# Substitutions in a minibinder against sarcoplasmic calcium-binding protein

The target was sarcoplasmic calcium-binding protein from Perinereis vancaurica tetradentata.

Target sequence: SDLWVQKMKTYFNRIDFDKDGAITRKDFESMATRFAKESEMKPEHAKVLMDSLTGVWDKFLANVAGGKGIDQATFISSMKEKVKDPNAKAVVEGPLPLFFRAVDTNEDNMISRDEYGIFFNMLGLNPDMAPASFDAIDTNNDGLLSQEEFVTAGSDFFINDQDSPNKVFWGPLV

Starting binder sequence: QKSKEYDFKLIVLQDFVKWLEGLINAGNMSQEELEQIMDFIKDQLADIKKDPEKYKKEIKKLEKEIKKLKKKIKELNQ

Structure prediction before any mutation:
């Protein structure tokens, strides 16, 4: 659908940190350094995050790119094929726990409303936008997101062809 | 601190093991792709095992789960 394509463009724009029109291994490296900075991670934890995110690129995404960057058109066509698989949830869920771990700065296995602002800061967004997205995702309205809730919301962003509150998981639509 | 590093790395490794299990059960990835993920997990586990301590039980559980998943990956060609 048009909305689904708009979501994929939004995601692509958010992780193409150098804005060169391609997602690369360097963008995954930037993701790790941005999280480490915004979450004030201990050096040993930042290294684990870096190794994990670049490992995801090397094992899963380099295949799509053939070892090169992935442009927006290629990204969208690849995702369109993957999300039509009835088992798409397993495929898109993989990196989401890493993002959860990076945002959960007090290591209590919950993301607070304030910690969700860290996620938006990493994306280069105004953290004042984060409460609206958080509140839409926090369906039990307790001010906290579990790993399961975060991963479910993030997976819905990629899979769901219908309008849902999770459309703002990666920030405002572009 | 070495013990803090292993704690965080162990948690992240546990997430990857759960993900691999999900991918195997989903059945939409090749044996070669699944084996590459398995190799990554085994390398990370081997690094943790260089200095085993209070997480000895967790490492043993992971080794058992990895062996089970390795068998399932081989069975995909059967």

All structures and effects on binding were computational judgments of a predicted interface, not measurements.

## Step 1: Lys9Trp + Asp15Tyr + Trp19His + Ile37Met

Following these substitutions, the complex was predicted to be far less stable. Originally, binder Asp15 formed a salt bridge with target Arg101, Lys9 lay against target Val48, and Trp19 and Ile37 met target Phe60. Trp19 also hydrogen-bonded to the target's Ala90 backbone. The variant could not be placed reliably, and no single substitution could be blamed. The starting design remained the template, the best design so far.

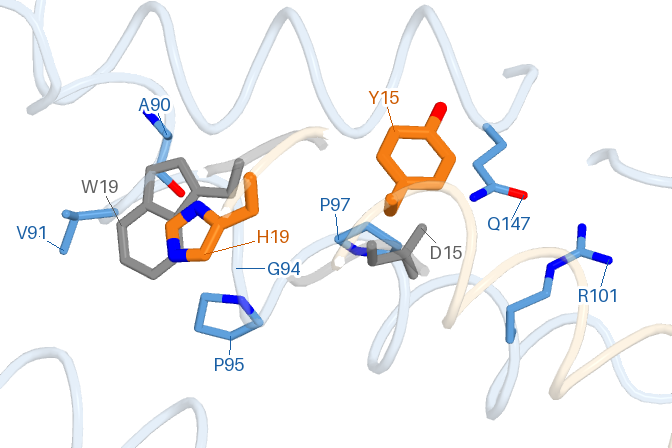
Trp19His and Asp15Tyr, with old side chains gray, new ones orange and target residues, including Ala90, Gly94, Pro97 and Arg101, blue. Here and below, any dashes link polar atoms that lie close in one sampled model; only those that persist from model to model count as bonds in the text.

## Step 2: Leu20Phe + Asn28Gly

Leu20Phe + Asn28Gly was expected to weaken binding. Binder Asn28 had rested on target Asp85, whereas glycine only grazed target Asp85 and Asn87. Position 20 made no lasting target contact either way. A looser loop or crowding within the binder might have been responsible, and the pair was dropped.

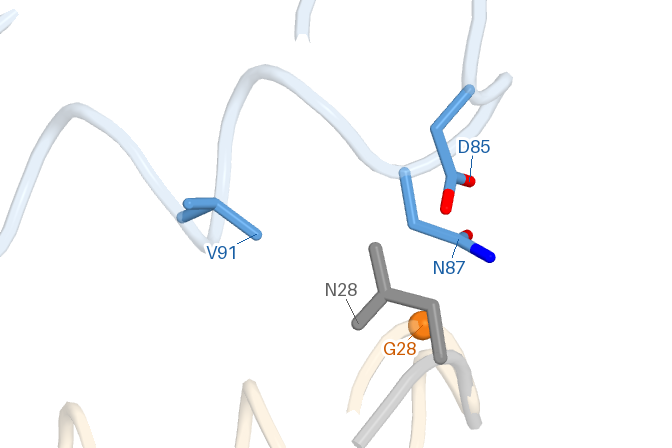
Asn28Gly beside target Asp85, Asn87 and Val91.

## Step 3: Glu5Lys

The Glu5Lys variant, built from the template, was modelled as the stronger binder. In the binder's N-terminal loop, Glu5 had lain against target Glu44; lysine instead hydrogen-bonded to the target's Asn106 backbone. Binder Tyr6 gained contacts with target Arg101 and Asp104, and binder Lys4 moved away from target Lys42. Relief of like-charge pairings plausibly helped. This variant became the template.

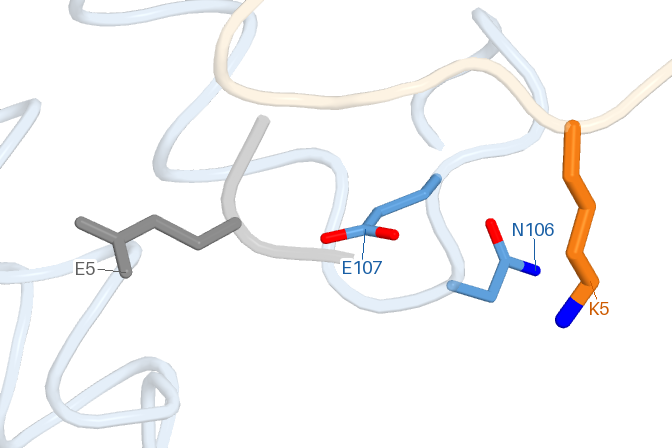
Glu5Lys near target Asn106 and Glu107, with the old binder superimposed on the new pose.

## Step 4: Leu20Phe + Glu53Lys

Leu20Phe + Glu53Lys had essentially no effect on predicted binding. Neither position, one in the first helix and one in a loop, engaged the target consistently before or after. Binder Leu23 traded target Val91 for Phe60, among other shifts that brought no net benefit, and the template was kept.

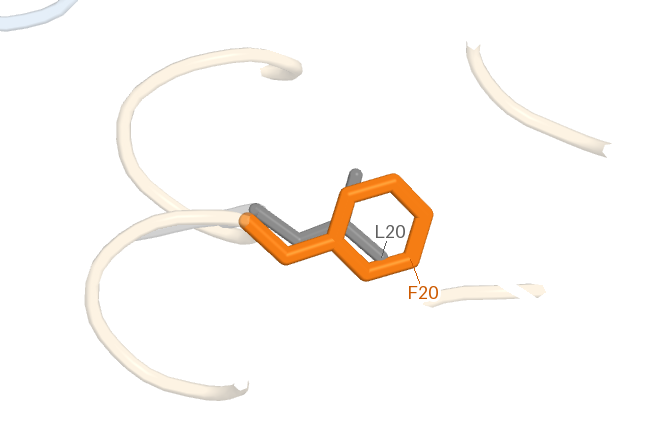
Leu20Phe, with no target residue near enough to draw.

## Step 5: Leu23Trp + Asn28Gly + Asp39Ser + Glu65Leu

The prediction for this set was a probable gain in affinity. At binder position 23, tryptophan kept leucine's contacts with target Ala90 and Val91, and its broad ring also reached Phe60 and Asn87. In the second helix, Ser39 hydrogen-bonded to target Lys59, where aspartate had lacked a steady partner. Binder Gly28 largely released target Asp85, and position 65 stayed outside the interface. Trp23 and Ser39 seemed the likeliest contributors, although neither was isolated. All four were carried forward.

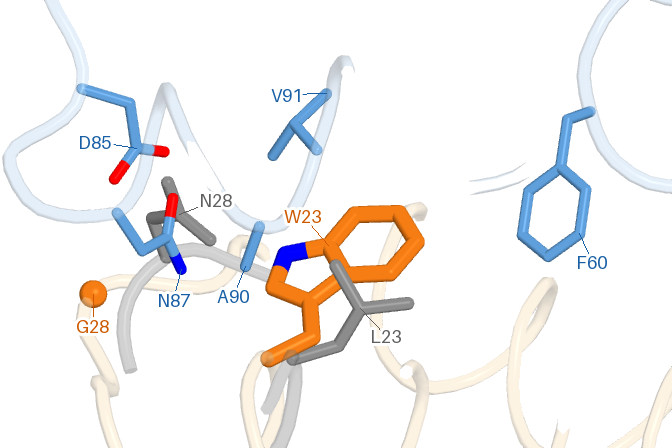
Leu23Trp and Asn28Gly with target Phe60, Asp85, Asn87, Ala90 and Val91.

## Step 6: Lys9Arg + Trp23Leu + Glu32Lys + Ser39Asp

Following these substitutions, the modelled complex was slightly less stable. Binder Arg9 met target Val48 as lysine had, but Leu23 fell short of target Phe60 and Asn87. Binder positions 32 and 39 lost their hydrogen bonds to target Asn63 and Lys59, respectively. Any of these losses could have accounted for the small decline, and the template stood.

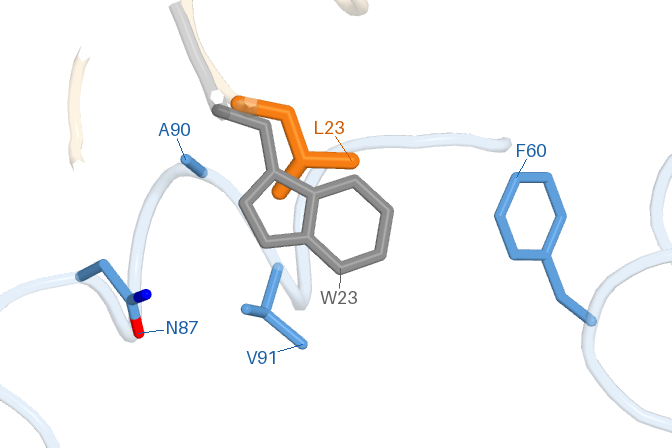
Trp23Leu with target Phe60, Asn87, Ala90 and Val91.

## Step 7: Gly22Ser + Ala46Glu

Gly22Ser + Ala46Glu was expected to leave binding about as it was. Binder Gly22 had skimmed target Ala90, and serine added only a glancing approach to Glu93. Position 46, in the second helix, had no regular target partner as either residue. Neither substitution was retained.

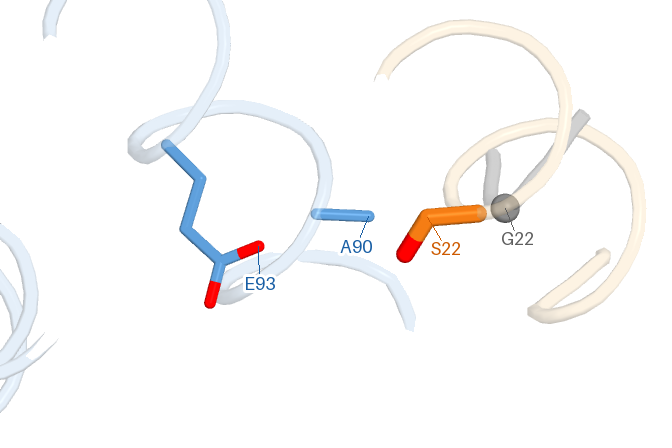
Gly22Ser beside target Ala90 and Glu93.

## Step 8: Gly22Ser

Built from the same template, the Gly22Ser variant was predicted to be neither stronger nor weaker. Serine again only brushed target Ala90 and Glu93, suggesting that a small hydroxyl group had little to offer at this edge of the interface. Glycine was kept.

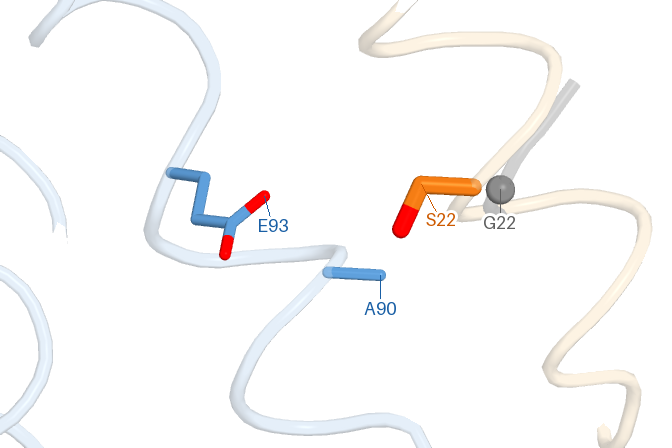
Gly22Ser with target Ala90 and Glu93.

## Step 9: Glu32Leu + Glu35Asp

Glu32Leu + Glu35Asp improved predicted binding. In the binder's second helix, Leu32 gave up glutamate's hydrogen bond to target Asn63 and scarcely reached that residue, while position 35 remained without a steady target contact. The contacts did not explain the gain, although they suggested that this hydrogen bond was dispensable. Both substitutions entered the template.

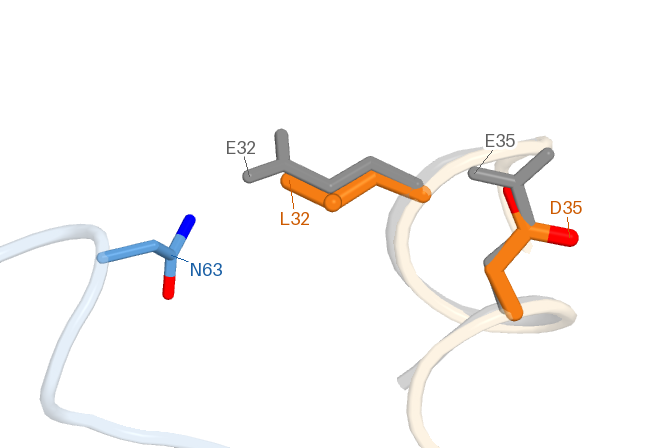
Glu32Leu and Glu35Asp with target Asn63.

## Step 10: Lys72Gln

For Lys72Gln, the computed verdict was probably no real difference. Neither side chain engaged the target from this site in the binder's third helix, consistent with its charge mattering little to binding. The template was unchanged.

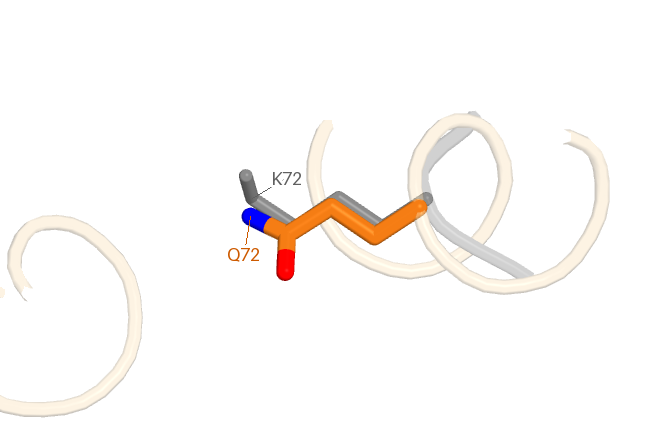
Lys72Gln, with no target residue within drawing distance.

## Step 11: Ile11Trp + Phe16His

Following Ile11Trp + Phe16His, the complex was predicted to be far less stable. Binder Ile11 had leaned on target Arg101, and Phe16 had sat against target Ser52, Val56 and Leu98. No dependable binding arrangement emerged for the variant. Polar histidine may have suited that largely hydrophobic patch poorly, or tryptophan may have been too bulky at position 11. Both were discarded.

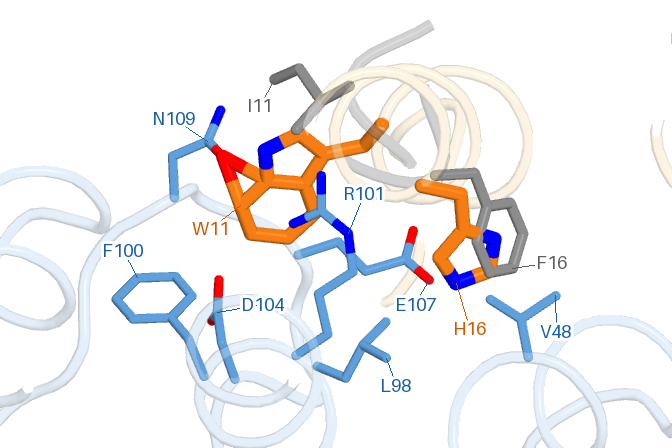
Ile11Trp and Phe16His near target residues including Val48, Leu98 and Arg101, with the old binder superimposed on the new pose.

## Step 12: Gly22Ser + Trp23Leu + Gln36Asp + Ser39Asp

This combination was expected to weaken binding. Binder Leu23 lost tryptophan's reach to target Phe60 and Asn87, while Ser22 stayed peripheral. Asp36 still met target Phe60 but lacked glutamine's hydrogen bond to Asn63. Asp39 hardly contacted target Lys59, so an opposite charge did not reproduce serine's hydrogen bond. These losses could not be separated, and the template was retained.

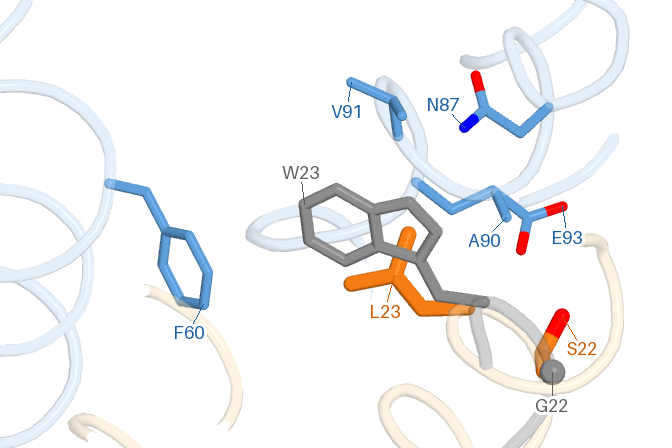
Trp23Leu and Gly22Ser with target Phe60, Asn87, Ala90, Val91 and Glu93.

## Step 13: Trp23Leu + Ala46Lys

The Trp23Leu + Ala46Lys variant was modelled as a weaker binder than its template. Leu23 covered only target Ala90 and Val91, and the backbone of binder Gly27 lost its hydrogen bond to target Asn87. Position 46 remained off the interface. Reduced contact around position 23 was a plausible cause, though the added positive charge could not be excluded. The pair was not adopted.

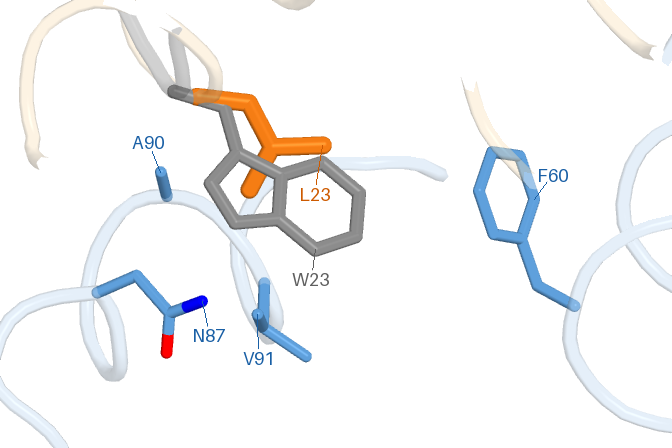
Trp23Leu beside target Phe60, Asn87, Ala90 and Val91.

## Step 14: Phe40Leu

Phe40Leu greatly weakened predicted binding. From the binder's second helix, Phe40 had spanned target Val56, Lys59 and Phe60; leucine kept only the last two. Binder Phe16 also lost its contacts with target Ser52, Val56 and Leu98. The aromatic ring therefore appeared to help seat both helices, a role that a smaller hydrophobic side chain did not fill. Phe40 was kept.

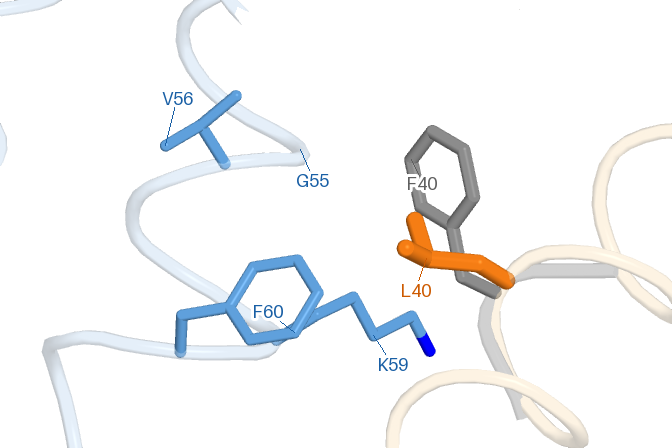
Phe40Leu with target Gly55, Val56, Lys59 and Phe60.

## Step 15: Val12Ile + Gly22Ser + Trp23Leu + Phe40Met

The prediction for this set was a probable large loss in affinity. Binder Met40, like leucine, missed target Val56, and binder Phe16 again left its patch. Ile12 added a contact with target Arg101, Leu23 covered less surface and Ser22 remained marginal. The resemblance to step 14 implicated position 40 without isolating it. The template stood.

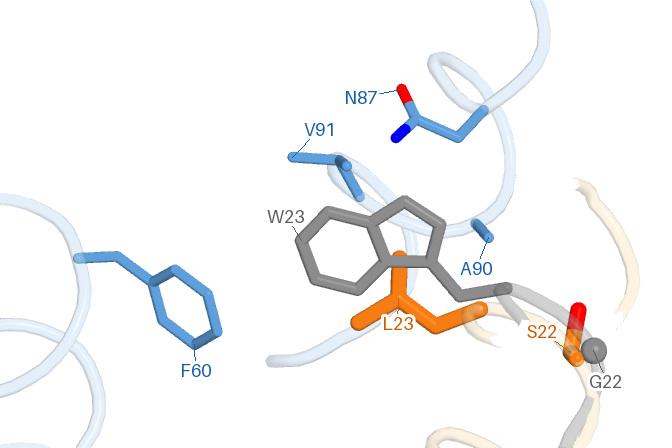
Trp23Leu and Gly22Ser with target Phe60, Asn87, Ala90 and Val91.

## Step 16: Phe8Gln + Gly28Asn + Leu32Asp + Phe40Met

Following these substitutions, the computed complex was far less stable. Binder Phe8 had nestled among target Met41, His45, Val48 and Arg101, whereas glutamine merely grazed His45. The binder shifted, leaving Met40 against target Asp51, while binder Asn28 and Asp32 made only faint contacts. Removing two aromatic anchors probably unseated it, and the set was rejected.

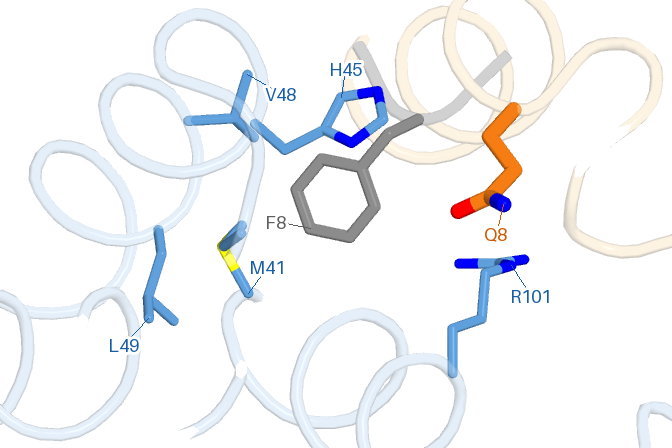
Phe8Gln with target Met41, His45, Val48, Leu49 and Arg101.

## Step 17: Phe40Lys

Phe40Lys was expected to weaken binding severely. The variant had no reliable placement, so its contacts could not be interpreted. A flexible, positive side chain was presumably a poor replacement for a ring lying against hydrophobic target Val56 and Phe60 and beside positive Lys59. The template kept phenylalanine.

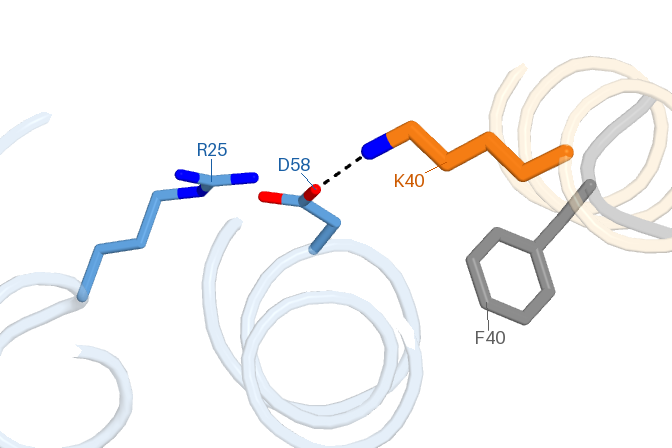
Phe40Lys near target Arg25 and Asp58, with the old binder superimposed on the new pose.

## Step 18: Ile11Val

The Ile11Val variant was modelled as neither stronger nor weaker than the template. Valine preserved this first-helix contact with target Arg101, suggesting that isoleucine's extra carbon contributed little. The substitution was not carried forward.

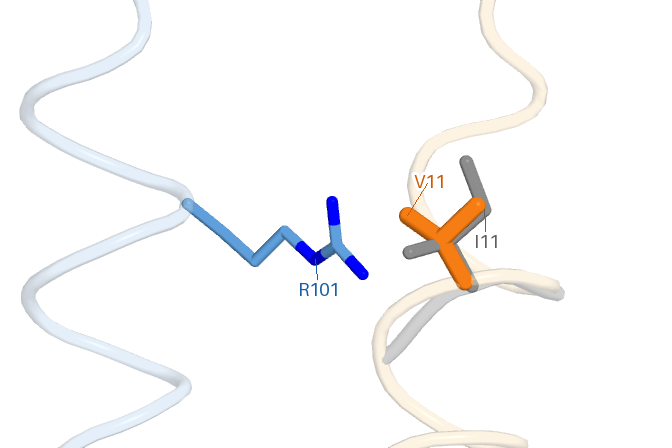
Ile11Val beside target Arg101.

## Step 19: Trp23Leu + Ile37Thr

Trp23Leu + Ile37Thr had no appreciable effect on predicted binding. Binder Leu23 again lost target Phe60 and Asn87, and Thr37 only skimmed Phe60, on which isoleucine had rested. The contacts did not explain this tolerance, which suggested that any advantage of Trp23 was modest or depended on context. The template was retained.

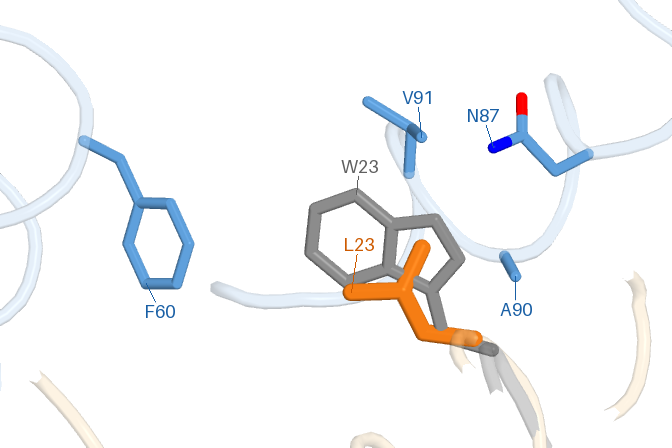
Trp23Leu with target Phe60, Asn87, Ala90 and Val91.

## Final design and interface preferences

The best design was the template from step 9, carrying Glu5Lys + Leu23Trp + Asn28Gly + Glu32Leu + Glu35Asp + Asp39Ser + Glu65Leu. It was predicted to bind far better than the starting design, with a confidently modelled interface.

Final binder sequence: QKSKKYDFKLIVLQDFVKWLEGWINAGGMSQLELDQIMSFIKDQLADIKKDPEKYKKEIKKLEKLIKKLKKKIKELNQ

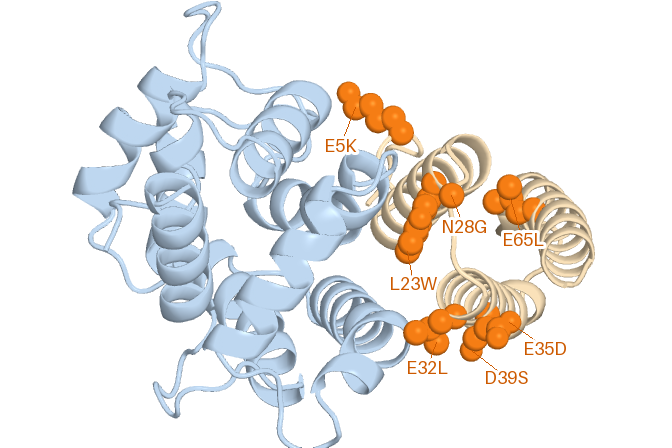
The final complex, with the target pale blue, the binder pale orange and side chains that differ from the start as orange spheres.

The predictions favored aromatic side chains across the binder's first two helices. The clearest case was Phe40, against target Val56, Lys59 and Phe60. Support for binder Phe8 near target Val48, Phe16 on target Val56 and Leu98, and Trp19 on target Phe60 came only from combined substitutions. Designs with Trp23 usually, but not always, fared better than those with leucine.

Around this core, the favored design had Lys5 in place of glutamate, the only gain traced to one substitution. It also paired binder Asp15 with target Arg101, Gln36 with target Asn63, and Ser39 and Asp43 with target Lys59. Either isoleucine or valine served at binder position 11, while Gly22Ser and Lys72Gln offered nothing. Above all, the predictions disfavored an aliphatic or positively charged residue at position 40, and combinations that put smaller, polar side chains in place of binder Phe8, Phe16 or Trp19.